Engineer: The target is a Mov34/MPN/PAD-1 family protein from Cyanophyceae, and the binder is a nanobody.

Target sequence: MALHLSAEHLRAIRQHGEQAFPYEGCGILIGELKGADKIVHELWAVANTWDQAENPLADGESSRRRFLIDPADFKRANDHAVRKGLGILGTYHSHPNHAAVPSEFDRQHAFPWGFSCVIVSVREGKAEEVASWVLDEQEQPQREPMQIWEDKSLPSLVARAG

Starting nanobody sequence: QVQLQESGGGLVQAGGSLRLSCAASGSIIRFGAAGWYRQAPGKEREFVAGISFRGSTLYADSVKGRFTISRDNAKNTVYLQMNSLKPEDTAVYYCAVSFSFFRNDLRRLKTEADYWGQGTQVTVSS

This is the structural model for those sequences.
Amino acid sequence: MALHLSAEHLRAIRQHGEQAFPYEGCGILIGELKGADKIVHELWAVANTWDQAENPLADGESSRRRFLIDPADFKRANDHAVRKGLGILGTYHSHPNHAAVPSEFDRQHAFPWGFSCVIVSVREGKAEEVASWVLDEQEQPQREPMQIWEDKSLPSLVARAG
Amino acid sequence: QVQLQESGGGLVQAGGSLRLSCAASGSIIRFGAAGWYRQAPGKEREFVAGISFRGSTLYADSVKGRFTISRDNAKNTVYLQMNSLKPEDTAVYYCAVSFSFFRNDLRRLKTEADYWGQGTQVTVSS
């Protein structure tokens, strides 16, 4: 059970985290399920709307420590994905000057059922660790294995299966 | 477009029960908030019940104690168990879903719903 990203997807996530620093950047993962594996096809970078008016989750923190994806962006992404025979797999967001580990706020709010939560740590404007997380049956974050594919490479496992 | 498919409607005697189901198309879609609305002939569509992604529920006063909303995340489905049905419960029942994953405000589901079902008729005879 792994999340599969291309090298280009990983670079885009890291770049978005760096560009958003010192705020949290965020986006949507679109792709397909193959068995227990999640295959990312597209990334949708979206605005972090945490600081905008009418935030029902407001808790005194700013978009330096929180993210909020507009439901309209989720709808647009979902409509697009369904038209292509795909679905939303999860989200990504950045942690300015913090580890790529979900906060308690992330656990409560960033993990719709079955979604991957990809976090990039960005320290002093430079992207560092990228990790993917899913909730277990007790709603506790567990690290999700990530596999990164180069565009021109095939894994040796494909040759062995084929 | 995402399709919501209601099922379980029909004709039932007063005092009887029905269970409505609402399934979303797409194998991985999990909704943040879901709810049921109903519309009787000549009336506006009214809220019946809502459920958040974490299971918090809200009911219209007219159905509280008789109807139960629930969800089955494995089946990507929301249910409405309707007990002690009355003739005034006769209506077309609509499922609604919102992508407010980071919100728990069920009162806004009618105005912020991203998808609506086509509706299923419930008829309660006296």
């Amino acid at each position: 059970m792994a999340l599969h990203l291309s090298a280009e997807h990983l670079r885009a996530i890291r770049q978005h985290g760096e560009q958003a620093f010192p705020y949290e950047g965020c986006g949507i993962l679109i792709g397909e399920l193959k068995g227990a594996d999640k295959i990312v096809h597209e990334l949708w970078a979206v605005a972090n709307t945490w600081d905008q008016a009418e935030n029902p989750l407001a808790d005194g923190e700013s978009s330096r420590r929180r993210f909020l994806i507009d439901p309209a962006d989720f709808k647009r992404a979902n409509d697009h994905a369904v038209r292509k025979g795909l679905g939303i797999l999860g989200t990504y967001h950045s942690h300015p000057n913090h580890a790529a580990v979900p906060s308690e706020f992330d656990r409560q709010h960033a993990f719709p059922w079955g979604f991957s939560c990809v976090i990039v740590s960005v320290r002093e404007g430079k992207a560092e660790e990228v990790a993917s997380w899913v909730l277990d049956e007790q709603e506790q974050p567990q690290r999700e294995p990530m596999q990164i594919w180069e565009d021109k490479s095939l894994p040796s496992l494909v040759a062995r299966a084929g | 477009q995402v399709q919501l498919q209601e099922s379980g409607g029909g004709l039932v005697q007063a005092g009887g029960s029905l269970r409505l189901s609402c399934a979303a198309s797409g194998s991985i879609i999990r909704f943040g908030a879901a709810g049921w609305y109903r519309q009787a002939p000549g009336k506006e569509r009214e809220f019946v019940a809502g459920i958040s992604f974490r299971g918090s529920t809200l009911y219209a006063d007219s159905v509280k104690g008789r109807f139960t909303i629930s969800r089955d995340n494995a089946k990507n489905t929301v249910y409405l168990q309707m007990n002690s049905l009355k003739p005034e419960d006769t209506a077309v029942y609509y499922c609604a879903v919102s992508f407010s994953f980071f919100r728990n405000d069920l009162r806004r589901l009618k105005t912020e719903a991203d998808y609506w079902g086509q509706g299923t008729q419930v008829t309660v005879s006296s």

Analyst: All structures and outcomes here come from comparing computed models, not from measurement.

Engineer: Will the target be bound less tightly after changing F to L at position 99, F to L at 101 and Y to W at 115, numbering the nanobody sequentially?

Analyst: Yes, far less tightly, by prediction. In the starting CDR3, F99 lies against target F74, K75 and N78, F101 meets target F74, P112 and F115, and Y115 hydrogen-bonds to target N78 and D79. The variant has no reliable pose. Losing two rings and a hydroxyl could all matter.

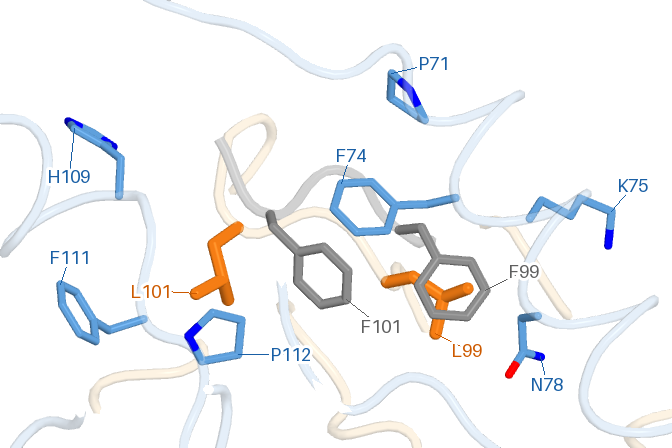
F to L at 99 and 101 near target F74, K75 and P112, with old side chains gray, new ones orange and target residues blue. These views use one predicted model apiece and draw its polar contacts as dashes; some don't hold up in repeat predictions, and the text doesn't count them.

Engineer: What happens to binding with I to M at 29, F to R at 99 and F to P at 101?

Analyst: It likely drops sharply. I29, in CDR1, only grazes target N78, but the phenylalanines both contact target F74. Their replacements bring a charge and a backbone constraint to a largely nonpolar patch, which may be why the model cannot place this binder confidently.

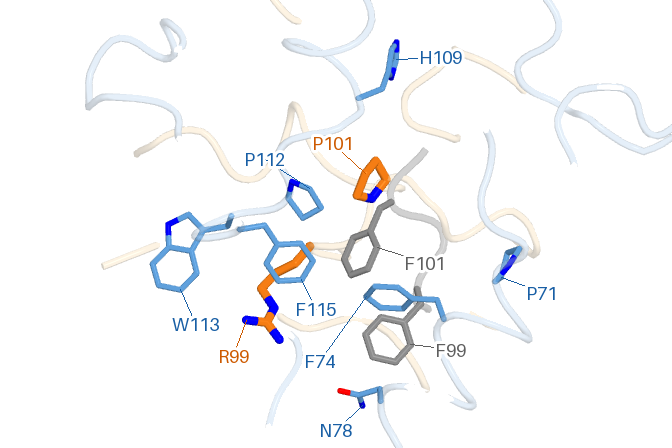
F to R at 99 and F to P at 101, with target F74, N78 and P112.

Engineer: Explain what F to L at 99, R to E at 103 and R to D at 108 do to binding.

Analyst: They severely impair predicted binding. In CDR3, R103 rests on target P56 and R108 forms a salt bridge with target E54. No dependable pose remains. Acids near E54 may be repelled, but F99 also changes, so the cause is unresolved. The starting design stays the current lead.

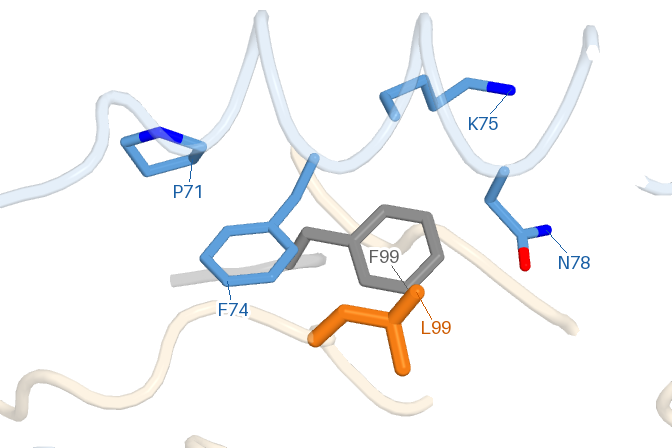
F to L at 99, with target P71, F74, K75 and N78.

Engineer: If we change F to Q at 102 and N to D at 104, do we lose affinity?

Analyst: No, we are predicted to gain it, and this becomes the current lead. In CDR3, F102 packs against target L57, F67, L68, F74, H109 and A110. Q102 keeps L68, hydrogen-bonds to the backbone of target F67 and I69, and bonds to target H109 through its own backbone. An amide seems well suited to those exposed backbone groups. Position 104 makes no lasting contact either way, though its share is not isolated.

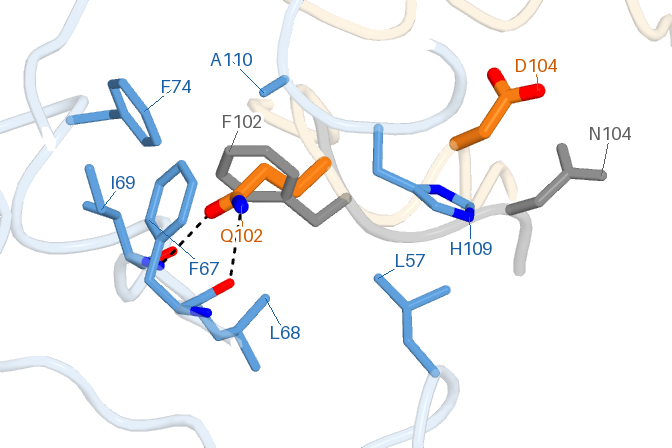
F to Q at 102 and N to D at 104, with target F67, L68, I69 and H109.

Engineer: Will the target be bound less tightly after F to W at 53 and D to L at 114?

Analyst: Yes, less tightly in the model. In CDR2, W53 keeps the phenylalanine's contacts with target F111 and P112 and adds target W113. In CDR3, L114 keeps target K75 and adds P71. Binder R103 and R108 gain polar bonds to target E54, while F99 loses target K75. The added contacts do not explain the decline.

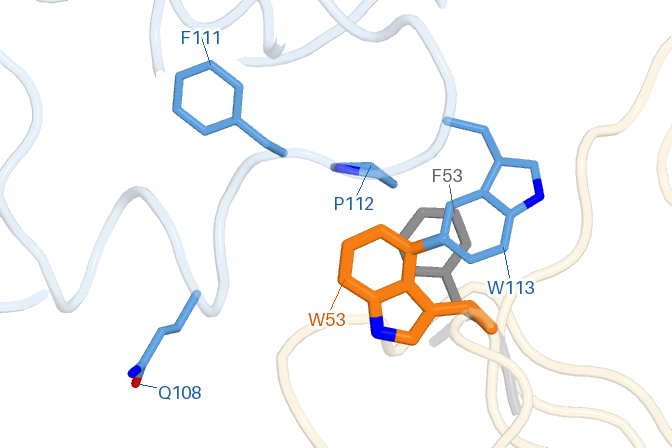
F to W at 53, with target F111, P112 and W113.

Engineer: What happens to binding with F to H at 31 and R to G at 54?

Analyst: It likely goes down. F31, in CDR1, leans on target F115, whereas histidine just brushes target W113. R54, in CDR2, lies along target Q108, hydrogen-bonds to its backbone and pairs with target E139. Glycine keeps none of that, so either substitution could be costly.

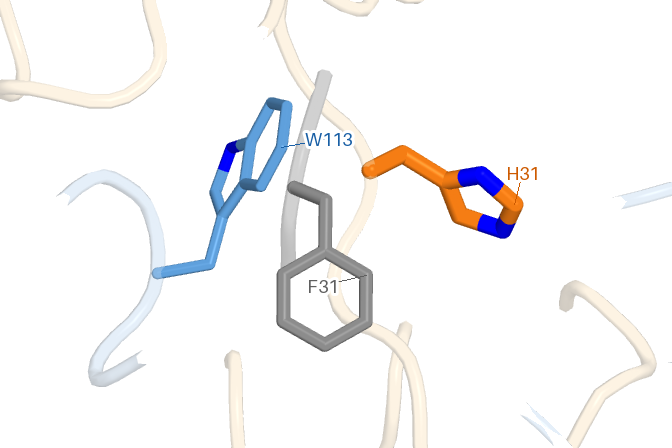
F to H at 31 near target W113, with the old binder overlaid on the new pose.

Engineer: Explain what F to L at 101 and Q to L at 102 do to binding.

Analyst: They greatly impair it in the prediction, leaving no trustworthy pose. In the current lead, F101 sits among target F74, T91, A110, P112 and F115, and Q102 bonds to the target backbone. Leucine offers neither a broad ring nor an amide, so two neighboring anchors may be lost together.

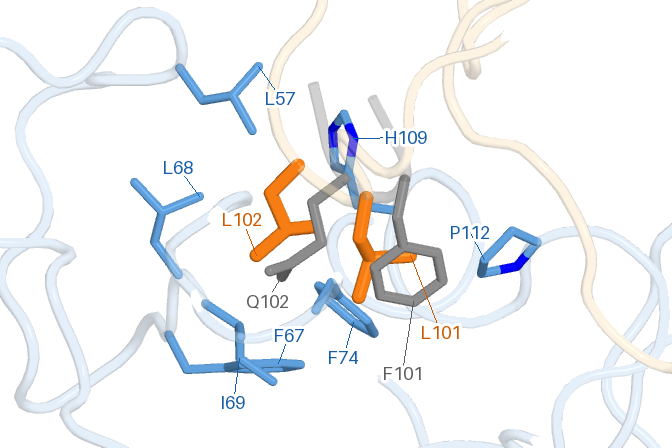
F to L at 101 and Q to L at 102, with target F67, I69, F74 and P112.

Engineer: If we change I to Y at 29, do we lose affinity?

Analyst: Yes, predicted affinity falls. Neither side chain holds a steady contact with the target here, so the contacts give no reason.

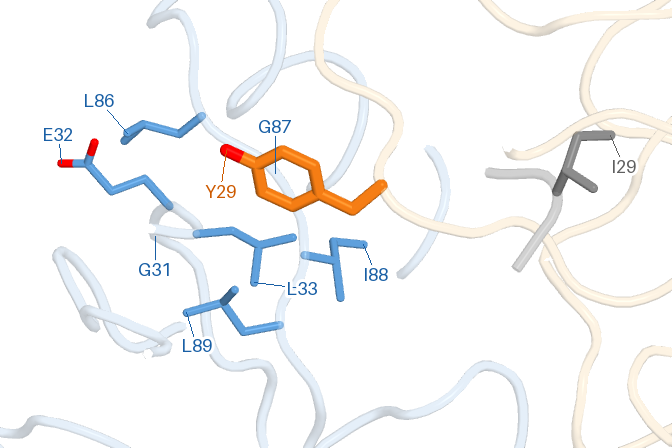
I to Y at 29 with target L33, G87 and L89, and the old binder overlaid on the new pose.

Engineer: Will the target be bound less tightly after D to A at 114?

Analyst: No, it is predicted to be bound more tightly, and the alanine joins the current lead. Both side chains touch target K75, so an acid seems unnecessary beside this lysine. Binder R54 loses its salt bridge with target E139, and F101 loses target A110. The contacts leave the gain unexplained.

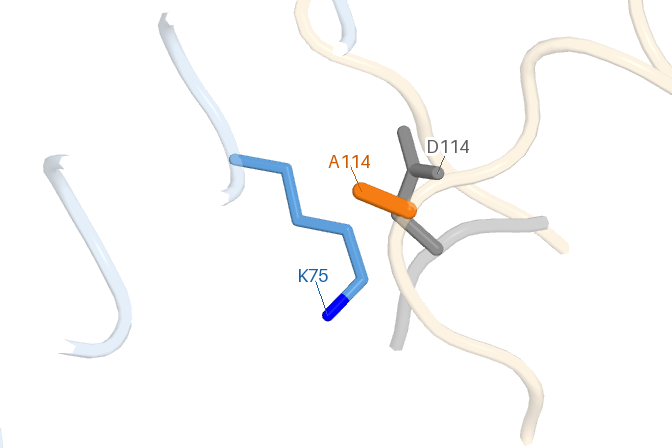
D to A at 114, beside target K75.

Engineer: What happens to binding with F to Y at 101, Q to L at 102 and R to K at 103?

Analyst: It likely falls steeply. Of target F74, P112, W113 and F115, which F101 touches, tyrosine retains only P112. L102 meets target P56, L57 and L68 but loses the hydrogen bond to the I69 backbone. K103 gives up the arginine's hold on target P56 and P71. Binder I28 and I29 gain contacts, apparently too little to compensate.

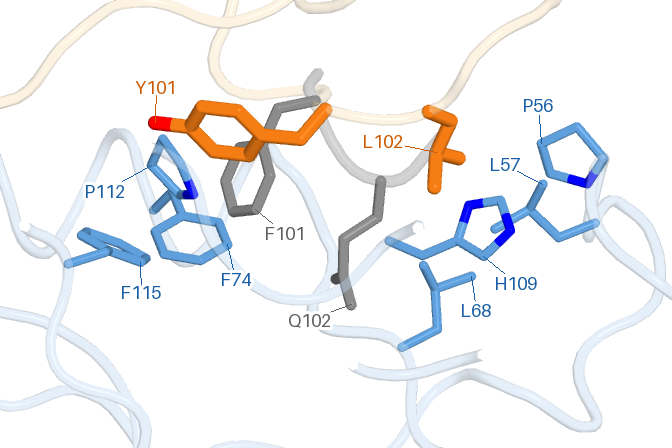
F to Y at 101 and Q to L at 102, with target L57, L68, F74 and P112.

Engineer: Explain what R to F at 30 does to binding.

Analyst: It enhances predicted binding and is carried into the current lead. In CDR1, R30 rests on target W113 and hydrogen-bonds to the backbone of target I88. Phenylalanine gives up that bond, keeps W113 and adds target F115. This aromatic patch may prefer an uncharged neighbor.

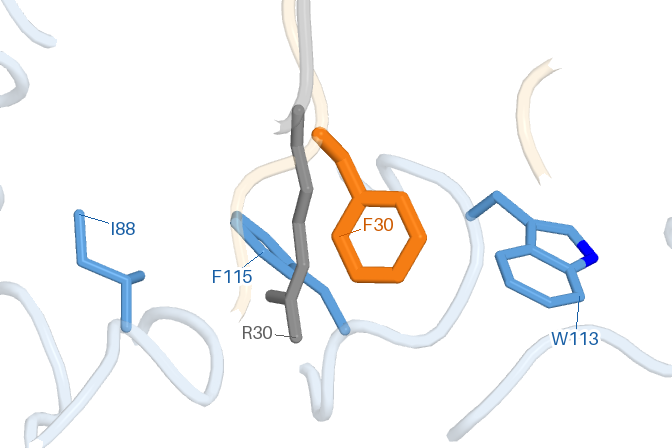
R to F at 30, with target I88, W113 and F115.

Engineer: If we change R to G at 54 alone, do we lose affinity?

Analyst: Yes, computed affinity falls. The packing and backbone hydrogen bond at target Q108 disappear, and binder Q102 loses its backbone bond to target H109. The arginine appears useful even without the E139 salt bridge, which the current lead lacks.

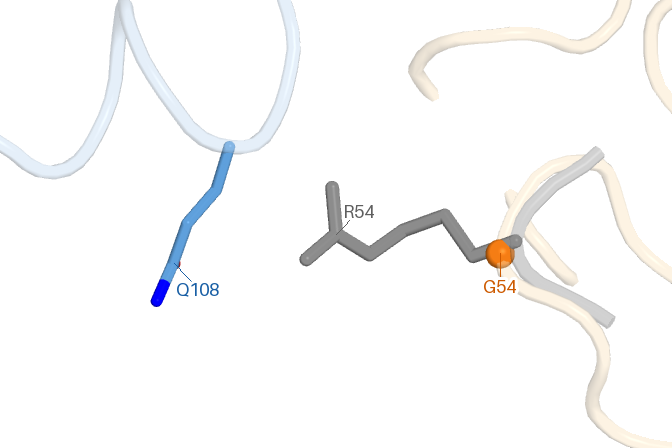
R to G at 54, beside target Q108.

Engineer: Will the target be bound less tightly after I to Y at 29, now that position 30 is F?

Analyst: Yes, the model again has it bound less tightly. I29 touches target N78, whereas tyrosine meets target E32, L33, G87 and L89. Binder F30 gains target L89 and G114, and R54 bonds to the backbone of target R107, while F99 loses target P71. More contact does not yield a better prediction here.

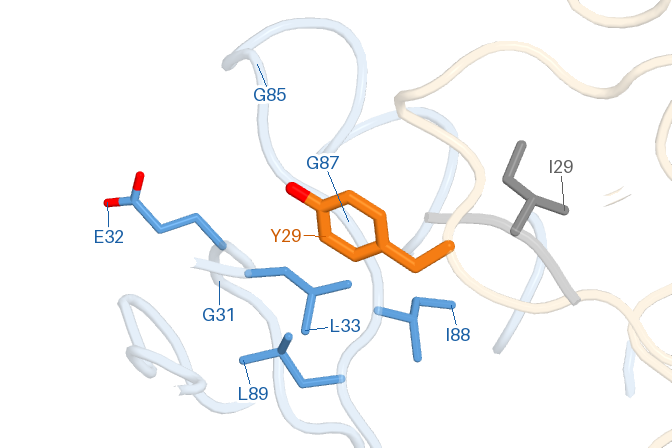
I to Y at 29, with target E32, L33, G87 and L89.

Engineer: What happens to binding with S to V at 27, I to Y at 29 and F to N at 30?

Analyst: It likely goes up, and all three substitutions enter the current lead. Position 27, in CDR1, stays marginal, skimming target N78 instead of V82 and L86. Y29 leaves target N78 for L89, G114 and F115, while N30 only brushes target W113. The smaller asparagine may let tyrosine take over the F115 contact from F30, but no substitution can be credited alone.

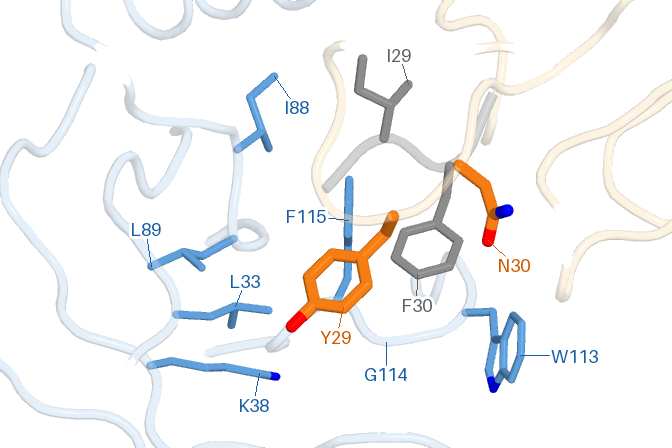
I to Y at 29 and F to N at 30 near target L89, W113 and F115, with the old binder overlaid on the new pose.

Engineer: Explain what Q to Y at 102 and A to F at 114 do to binding.

Analyst: They strongly impair modelled binding. Y102 lies on target L57 and L68 without the glutamine's hydrogen bonds, and F114 hardly reaches target K75. The binder shifts: Y29 gains target L33 and Y115 gains K75, but I28 loses L33, Y29 loses G114 and F101 loses F115. Either bulky ring could be displacing it.

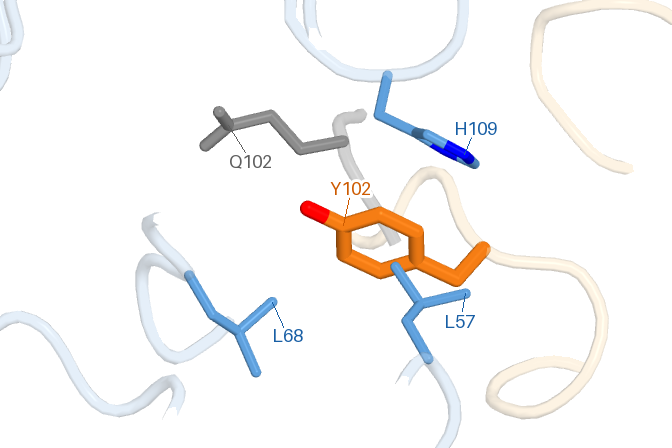
Q to Y at 102 with target L57, L68 and H109, and the old binder overlaid on the new pose.

Engineer: Which design is best overall?

Analyst: The lead from round 14, with V27, Y29, N30, Q102, D104 and A114. Its predicted binding is far better than the start's, and its modelled interface is confident.

Final sequence: QVQLQESGGGLVQAGGSLRLSCAASGVIYNFGAAGWYRQAPGKEREFVAGISFRGSTLYADSVKGRFTISRDNAKNTVYLQMNSLKPEDTAVYYCAVSFSFQRDDLRRLKTEAAYWGQGTQVTVSS

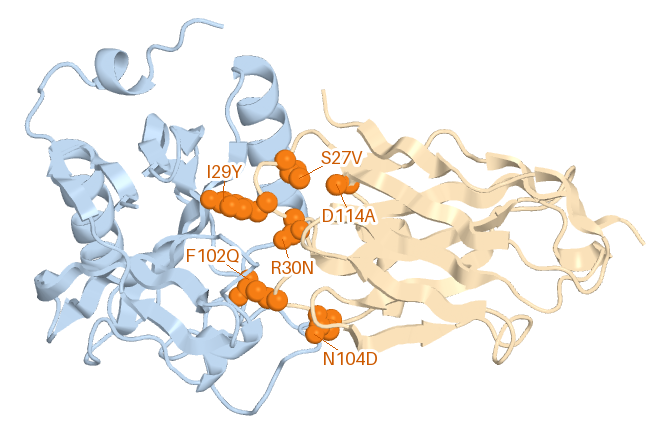
The final complex, with the target pale blue, the binder pale orange and side chains that differ from the start as orange spheres.

Engineer: What does this target want from a binder?

Analyst: The predictions favor phenylalanines at binder positions 99 and 101 around target F74, and glutamine at 102 bonding to the backbone of target F67 and I69. Designs replacing any of these fare far worse, though always with other substitutions present.

They also favor arginine at 54 against target Q108 and a small alanine at 114 beside target K75. The best design retains binder R103 on target P56, R108 paired with target E54, and Y115 bonded to target N78 and D79. In CDR1, it sets I28 against target L33 and an aromatic ring against target F115, with Y29 favored only alongside V27 and N30.

The predictions argue against glycine at 54, tyrosine at 29 on its own and, less certainly, acids at 103 and 108 or bulky nonpolar side chains at 102 and 114.